Interviewer: The target is the Immunity protein 63 domain-containing protein from Paenibacillus.

Target sequence: MKTQAQYIEQLHSLLQRTSLLKEEYIDYITNPFMSSFREDFAPFVELTATGYRLQMYERGQNVFTKMIYDEDAMLYWILAYTIELVTHIRLLRKYKVDNKTSFLTYDEQLVAEWQHDQTQIFDAIGGIYAQWWHEKGKRADIESI

Starting minibinder: SREKKLAFAEKIIRLAKEHVKGESEKEVERVFAKVFIILHLLYGEPEYLKLVVREKNEFLRSQ

Predicted structure:
Amino acid sequence: MKTQAQYIEQLHSLLQRTSLLKEEYIDYITNPFMSSFREDFAPFVELTATGYRLQMYERGQNVFTKMIYDEDAMLYWILAYTIELVTHIRLLRKYKVDNKTSFLTYDEQLVAEWQHDQTQIFDAIGGIYAQWWHEKGKRADIESI
Amino acid sequence: SREKKLAFAEKIIRLAKEHVKGESEKEVERVFAKVFIILHLLYGEPEYLKLVVREKNEFLRSQ
């Protein structure tokens, strides 16, 4: 089992293959592993003897817990989380909206554009992560809680 | 199932409202942005995003 720092560096090396900038993603791949940076409604990963415990809490209440046993599945989850966040921020910037005073419509065309951006990023990463992004059953299994 | 997805969405939104009750508009926006992203990541369906945006705006108006 690798250290938290080794996993963060591995995620960074994968994302360096993509069009994403380090300043866009670095907090999203770092904070889930840092016990000193636990916030309400923020996912974090605990390294255990048997695998990886993905958790989120609110005022002491568990919002969800997901046990992940496969290292690549854990890394995929963090990649999907990170890519989702960064691509959504890019859409808001592209269309100059904040979802407060003006809104993305999230119609079929916008959803397809967003999914296309995510696909380009996963394809640039390659390997099993790109394969799983395209594999509906496995993707759904990893991403569900 | 869709029923389970909706139940979870309602739960996390309720927890968010309890968390930010009496808090500033800035804090409400921050917490609901986190809820928004989590629900989209987990379910990938825009109906949950629209729900979160609507619930947040109604919450702010009620305060």

All structures and changes in binding here are computed predictions, unconfirmed by measurement.

What do the binder mutations H19Y and I38E do in the first round?

Designer: The pair is computed to be unfavorable. In the starting binder, His19 hydrogen-bonds to target Glu58 and rests on target Phe41, while Ile38 lies against target Met56. The variant cannot be placed reliably, so I can only infer a cost from putting charge beside that methionine or disturbing the hydrogen bond.

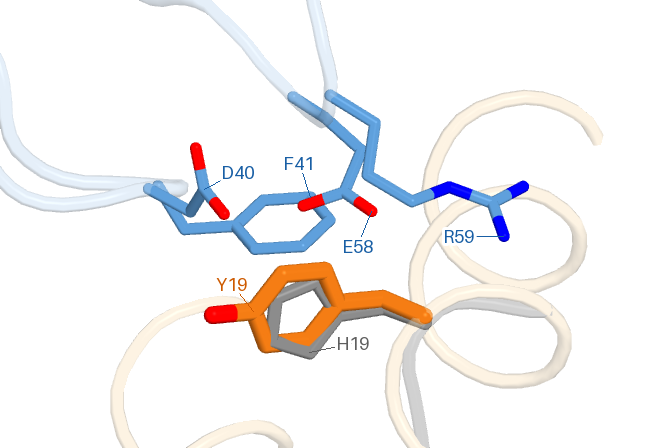
H19Y laid onto the earlier pose, with the old side chain gray, the new one orange, and target Asp40, Phe41, Glu58 and Arg59 blue. In every panel, a dashed line is a polar contact in that particular model; the text follows the consensus of the predictions, so the two can differ.

Interviewer: Back on the starting design, what about H19R with L41I?

Designer: That is inferior by the score, and its pose is uncertain. Binder Leu41 normally nestles among Trp77, Ala80, Tyr81 and Glu84 on a target helix. Isoleucine branches closer to the backbone and may fit less well, though replacing the histidine could also matter.

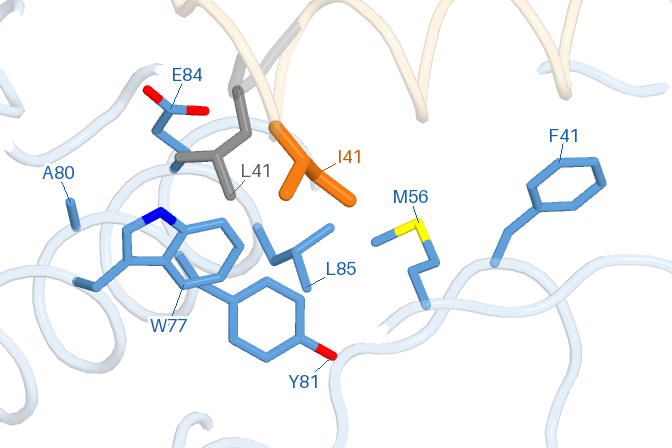
L41I with target Trp77, Ala80, Tyr81 and Glu84.

Interviewer: And V35I with P46V?

Designer: This round is computed to be favorable and gives a new running best. Binder Ile35 meets target Phe41 as the valine did, and binder Ile38 now joins it. Binder position 46 loses only a faint touch on target Tyr106. Fuller hydrophobic cover of Phe41 may help, but neither mutation is tested alone.

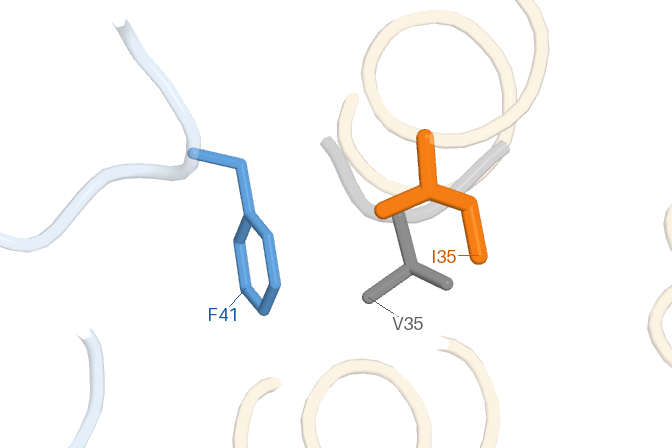
V35I beside target Phe41.

Interviewer: What happens on adding E18W and I37K?

Designer: The result is far inferior by the score, with no dependable pose. Binder Glu18 had a salt bridge to target Arg59, and binder Ile37 sat against target Glu84, Leu85, His88 and Trp114. Tryptophan cannot form that bridge, and lysine probably suits the largely nonpolar patch poorly.

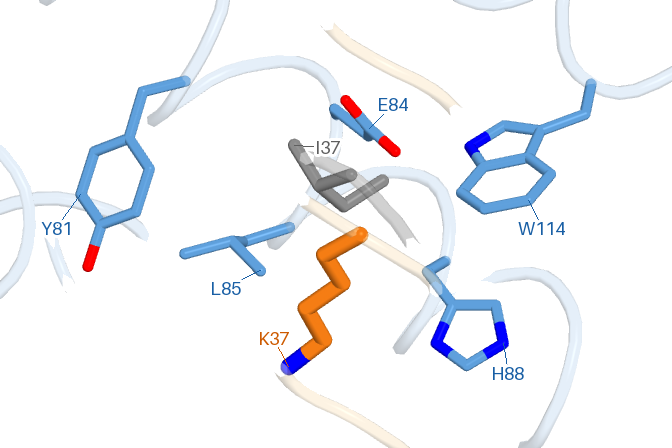
I37K with target Glu84, Leu85, His88 and Trp114.

Interviewer: How about I12L with V46P, which puts the proline back?

Designer: It is superior by the score and becomes the running best. Binder Leu12 only grazes target Phe41 and Val63, where isoleucine packed, and binder position 46 has no lasting contact either way. The binder shifts: its His19 reaches target Arg59 and its Lys26 reaches target Phe103, while its Leu15 and Glu18 lose packing. These trades don't clearly explain the gain.

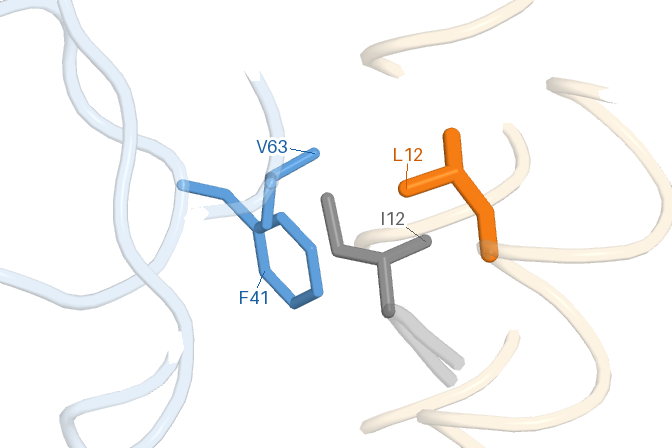
I12L beside target Phe41 and Val63.

Interviewer: What do H40Y and L41H do in the binder's second helix?

Designer: They are computed to be unfavorable. Binder His40 hydrogen-bonded to target Glu84 and Gln115, whereas tyrosine bonds to target Gln118. Binder His41 makes hydrogen bonds to target Trp77 and Glu84, and the pose moves. Those bonds may not repay the cost of burying a polar ring where leucine sat.

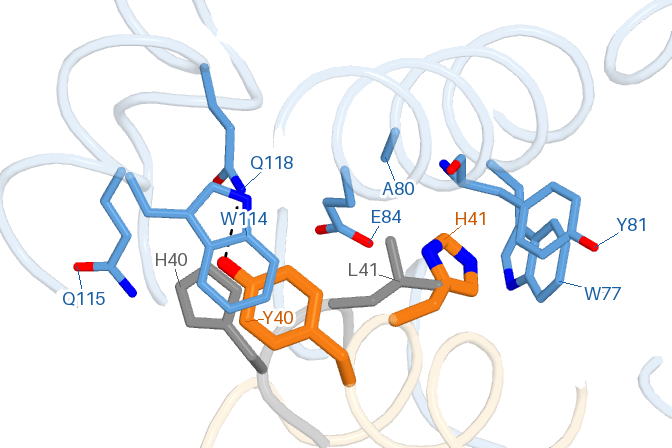
L41H and H40Y with target Trp77, Tyr81, Glu84, Gln115 and Gln118.

Interviewer: And K11L with L42I?

Designer: That pair is computed to be strongly unfavorable. Binder Lys11 hydrogen-bonded to the target backbone at Asn62 and Val63, which a leucine side chain cannot do. At binder position 42, isoleucine keeps target Ile142 but loses Trp77. Either loss could contribute.

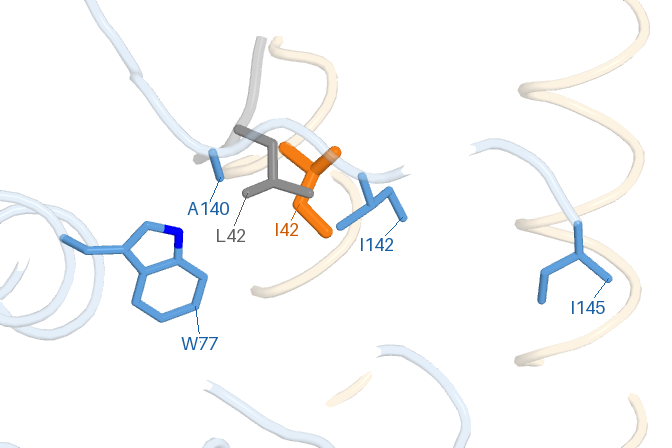
L42I with target Trp77, Ala140, Ile142 and Ile145.

Interviewer: What about F8W with L42E?

Designer: By the score it is far inferior, and no trustworthy pose emerges. Binder Phe8 lay on target Val63, Phe64 and Ile145, and binder Leu42 on target Trp77 and Ile142. Both surfaces are hydrophobic, so glutamate is probably costly to bury, and tryptophan may be too bulky.

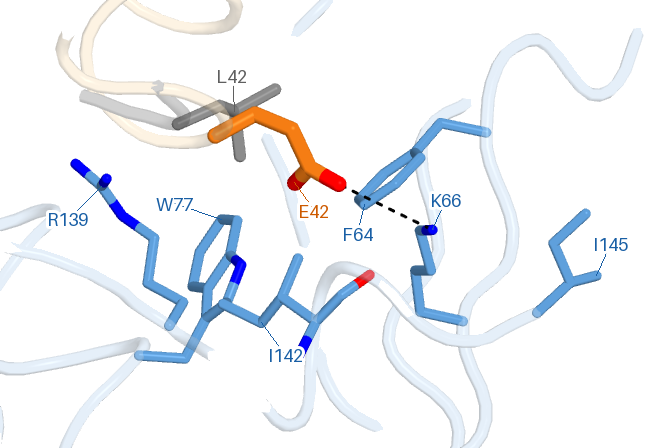
L42E with target Phe64, Lys66, Trp77 and Ile142.

Interviewer: Suppose the round pairs F8L with L49R?

Designer: That is computed to be unfavorable. Binder Leu8 just brushes target Val63, giving up the phenylalanine's broader packing. Binder Arg49 keeps target Val111 and adds Tyr106 as the pose shifts. The lost aromatic surface may outweigh that addition.

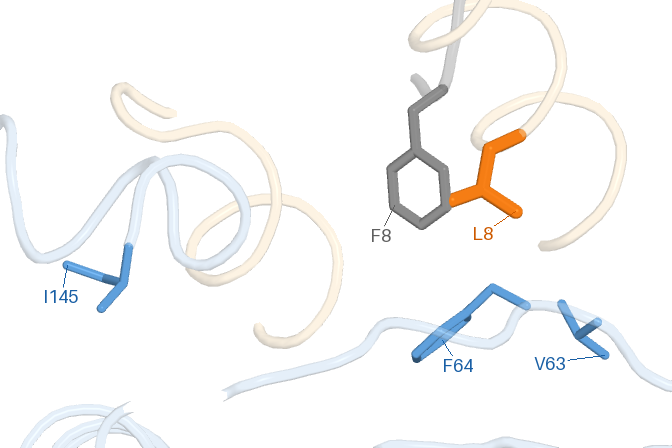
F8L with target Val63, Phe64 and Ile145.

Interviewer: How do H19R and K26E fare?

Designer: They are far inferior by the score. Binder Arg19 replaces histidine's hydrogen bond to target Glu58 with salt bridges to Asp40 and Glu58, but sits near the positive target Arg59. Binder position 26 leaves target Thr101 and Phe103 for a salt bridge with Lys100. Repulsion and contacts lost elsewhere may cost more than the new bridges supply.

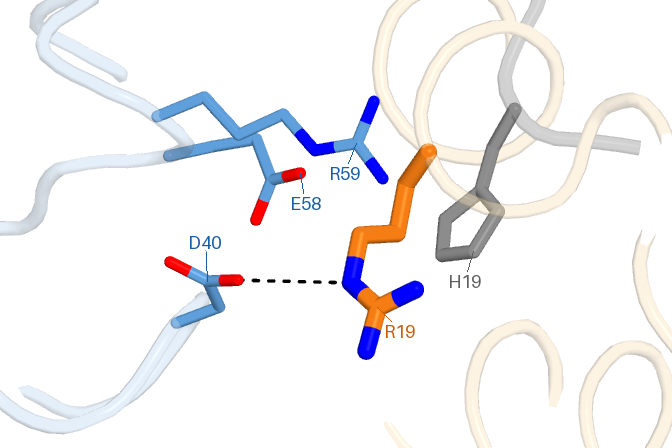
H19R with target Asp40, Glu58 and Arg59.

Interviewer: And A33S with Q63R?

Designer: The combination is computed to be unfavorable. Binder Ala33 skims target Asn99 and Tyr106, and serine skims only Asn99. The binder's terminal residue has no persistent contact in either form. The contacts offer little explanation.

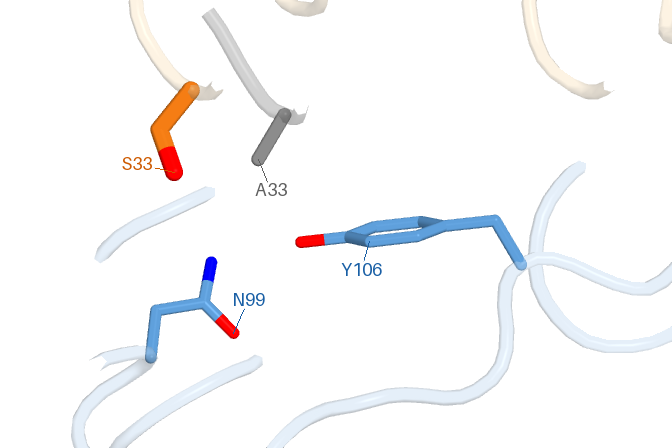
A33S with target Asn99 and Tyr106.

Interviewer: What does F36Y do alone?

Designer: It is inferior by the score. Binder Tyr36 retains target Tyr106 and Trp114 but loses Val111. Binder Lys26 also leaves target Phe103, and binder Lys50 loses its salt bridge to target Glu108. Only a hydroxyl is added, suggesting that this site prefers a nonpolar ring.

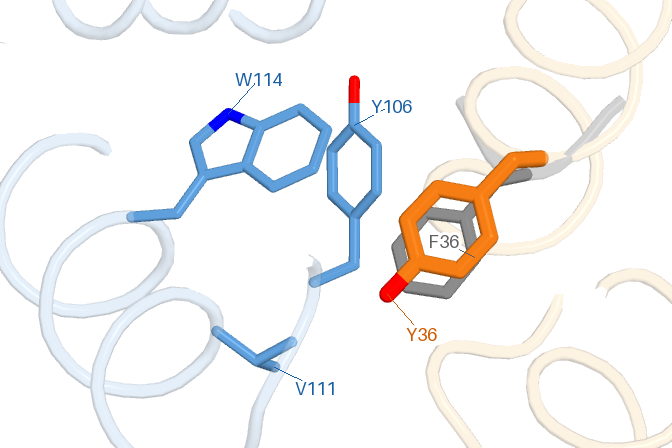
F36Y with target Tyr106, Val111 and Trp114.

Interviewer: And R30L alone?

Designer: This mutation is computed to be favorable and joins the running best. Binder Arg30 hardly reached target Asn99 and Phe103, whereas leucine settles against target Ile89. The binder shifts, bringing its Leu15 and His19 onto target Phe41 and its Glu18 into a salt bridge with target Arg59, while its Lys11 leaves target Val63. The nonpolar partner for Ile89 plausibly helps, directly or through that repositioning.

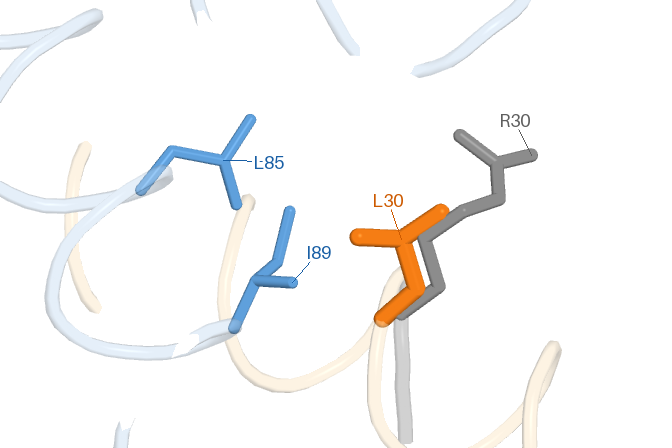
R30L with target Leu85 and Ile89, the old binder laid onto the new pose.

Interviewer: From there, what about L15I and H40D?

Designer: They are computed to be strongly unfavorable. Binder position 15 keeps target Phe41 but trades Arg59 and Val63 for Glu58. Binder Asp40 puts a negative charge beside target Glu84, where histidine made a hydrogen bond, so repulsion is a likely contributor.

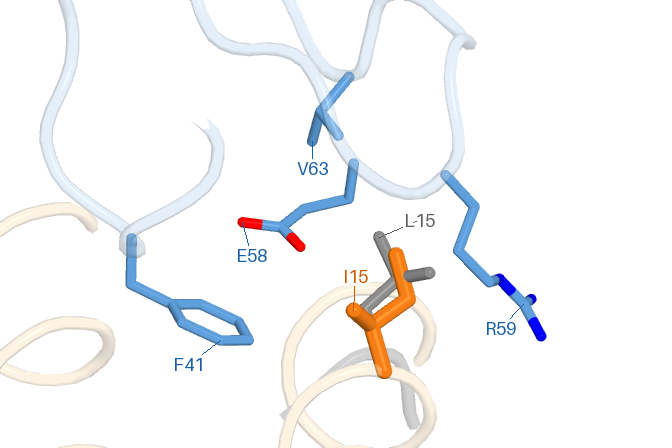
L15I with target Phe41, Glu58, Arg59 and Val63.

Interviewer: What comes of L15G with L41V?

Designer: That variant is far inferior by the score and has no reliable placement. Glycine removes the binder side chain that covered target Phe41, Arg59 and Val63, and may loosen the first helix. Valine may be too short to reach target Trp77, Ala80 and Tyr81 as leucine did.

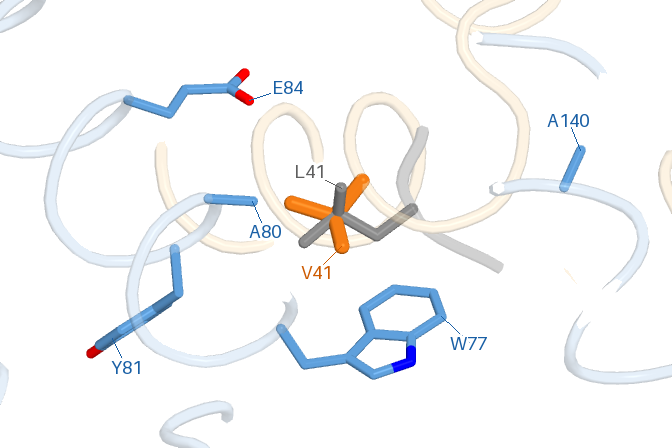
L41V with target Trp77, Ala80, Tyr81 and Glu84.

Interviewer: And if L41V comes with L12A?

Designer: Again it is far inferior by the score, with the pose unresolved. Binder Leu12 made only light contact with target Phe41, Met56 and Val63. Suspicion falls on the shared valine, although each round also shrinks another leucine.

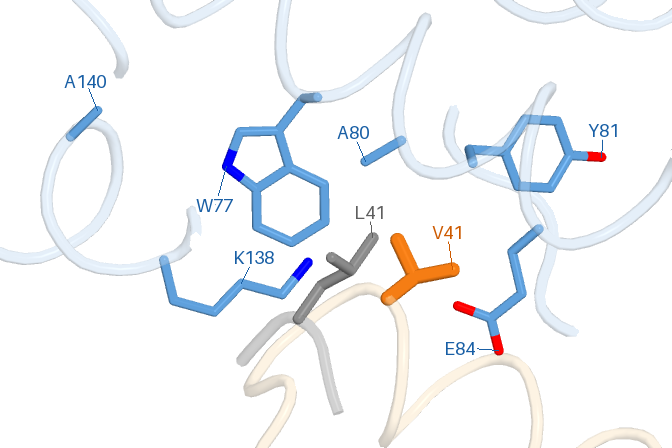
L41V with target Trp77, Ala80, Tyr81 and Lys138.

Interviewer: How about L41Y with N57M?

Designer: The pair is computed to be strongly unfavorable. Binder Tyr41 keeps leucine's partners and adds hydrogen bonds to the target backbone at Ala80 and Tyr81. Binder Met57 packs against target Phe103, where asparagine had only brushed Leu104. The contacts don't account for the drop, though the larger ring might strain the fit.

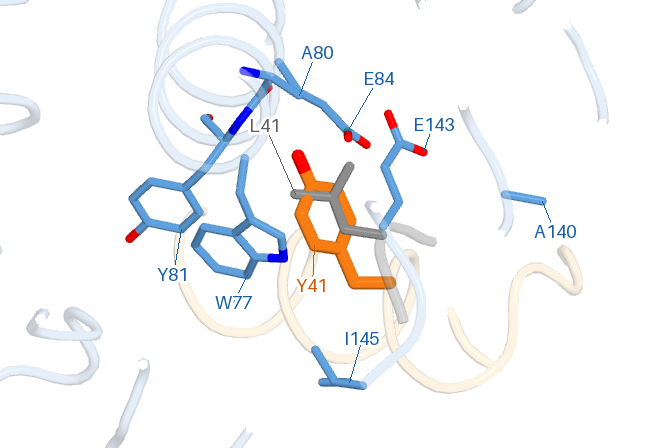
L41Y with target Trp77, Ala80, Tyr81 and Glu84.

Interviewer: What about H40N with N57D?

Designer: By the score, that is far inferior. Binder Asn40 loses histidine's hydrogen bond and merely grazes target Glu84 and Arg139. Binder position 57 stays peripheral, near target Phe103 and Leu104. Asparagine may lack the reach for that bond, though the aspartate's effect is not separated.

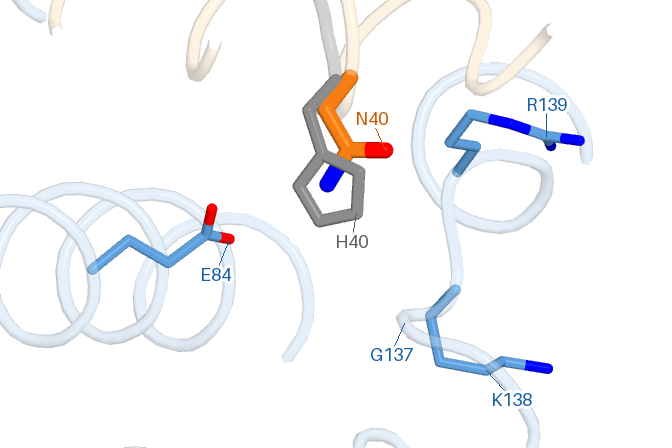
H40N with target Glu84, Gly137, Lys138 and Arg139.

Interviewer: And V31W with K56V?

Designer: This round is computed to be strongly unfavorable, and the binder's position is uncertain. Binder Val31 sat against target Phe41, while binder Lys56 lightly touched target Phe103, Leu104 and Tyr106. Tryptophan could crowd Phe41, and valine may suit the binder's third helix less well than lysine.

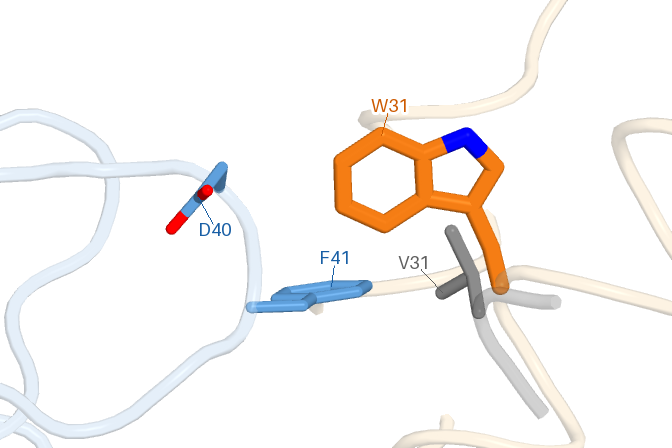
V31W with target Asp40 and Phe41.

Interviewer: Which design is best overall?

Designer: The one carrying I12L, R30L and V35I, which is far superior to the start by the score and has a confidently predicted interface.

Its sequence: SREKKLAFAEKLIRLAKEHVKGESEKEVELVFAKIFIILHLLYGEPEYLKLVVREKNEFLRSQ

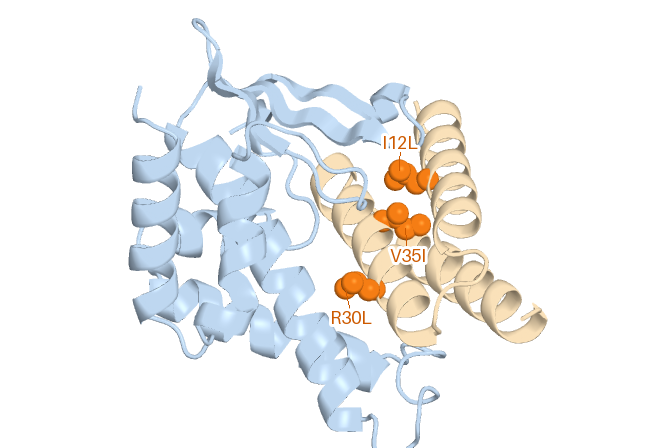
The final complex, with the target pale blue, the binder pale orange and the side chains that differ from the start as orange spheres.

Interviewer: So what does this target want from a binder?

Designer: The predictions favor a closely fitted hydrophobic face on the binder's second helix. Its Leu30 meets target Ile89, its Val31 and Ile35 cover target Phe41, and its Phe36 lies on target Trp114. Binder Ile37 and Leu41 follow the target helix from Trp77 to Leu85, while binder Ile38 and Leu42 reach the strands around target Phe64. From the binder's first helix, aromatic Phe8 covers target Val63 and Phe64, and Leu15 and His19 add to the cluster on target Phe41.

Among polar contacts, they favor binder His40 hydrogen-bonding to target Glu84, and binder Glu18 pairing with target Arg59. They argue against charge at binder positions 37, 38 and 42, like charges near target Glu84 or Arg59, a hydroxyl on binder Phe36, and reshaping binder Leu41. Most mutations come in pairs, so the clearest individual preferences are leucine over arginine at binder position 30 and phenylalanine over tyrosine at 36.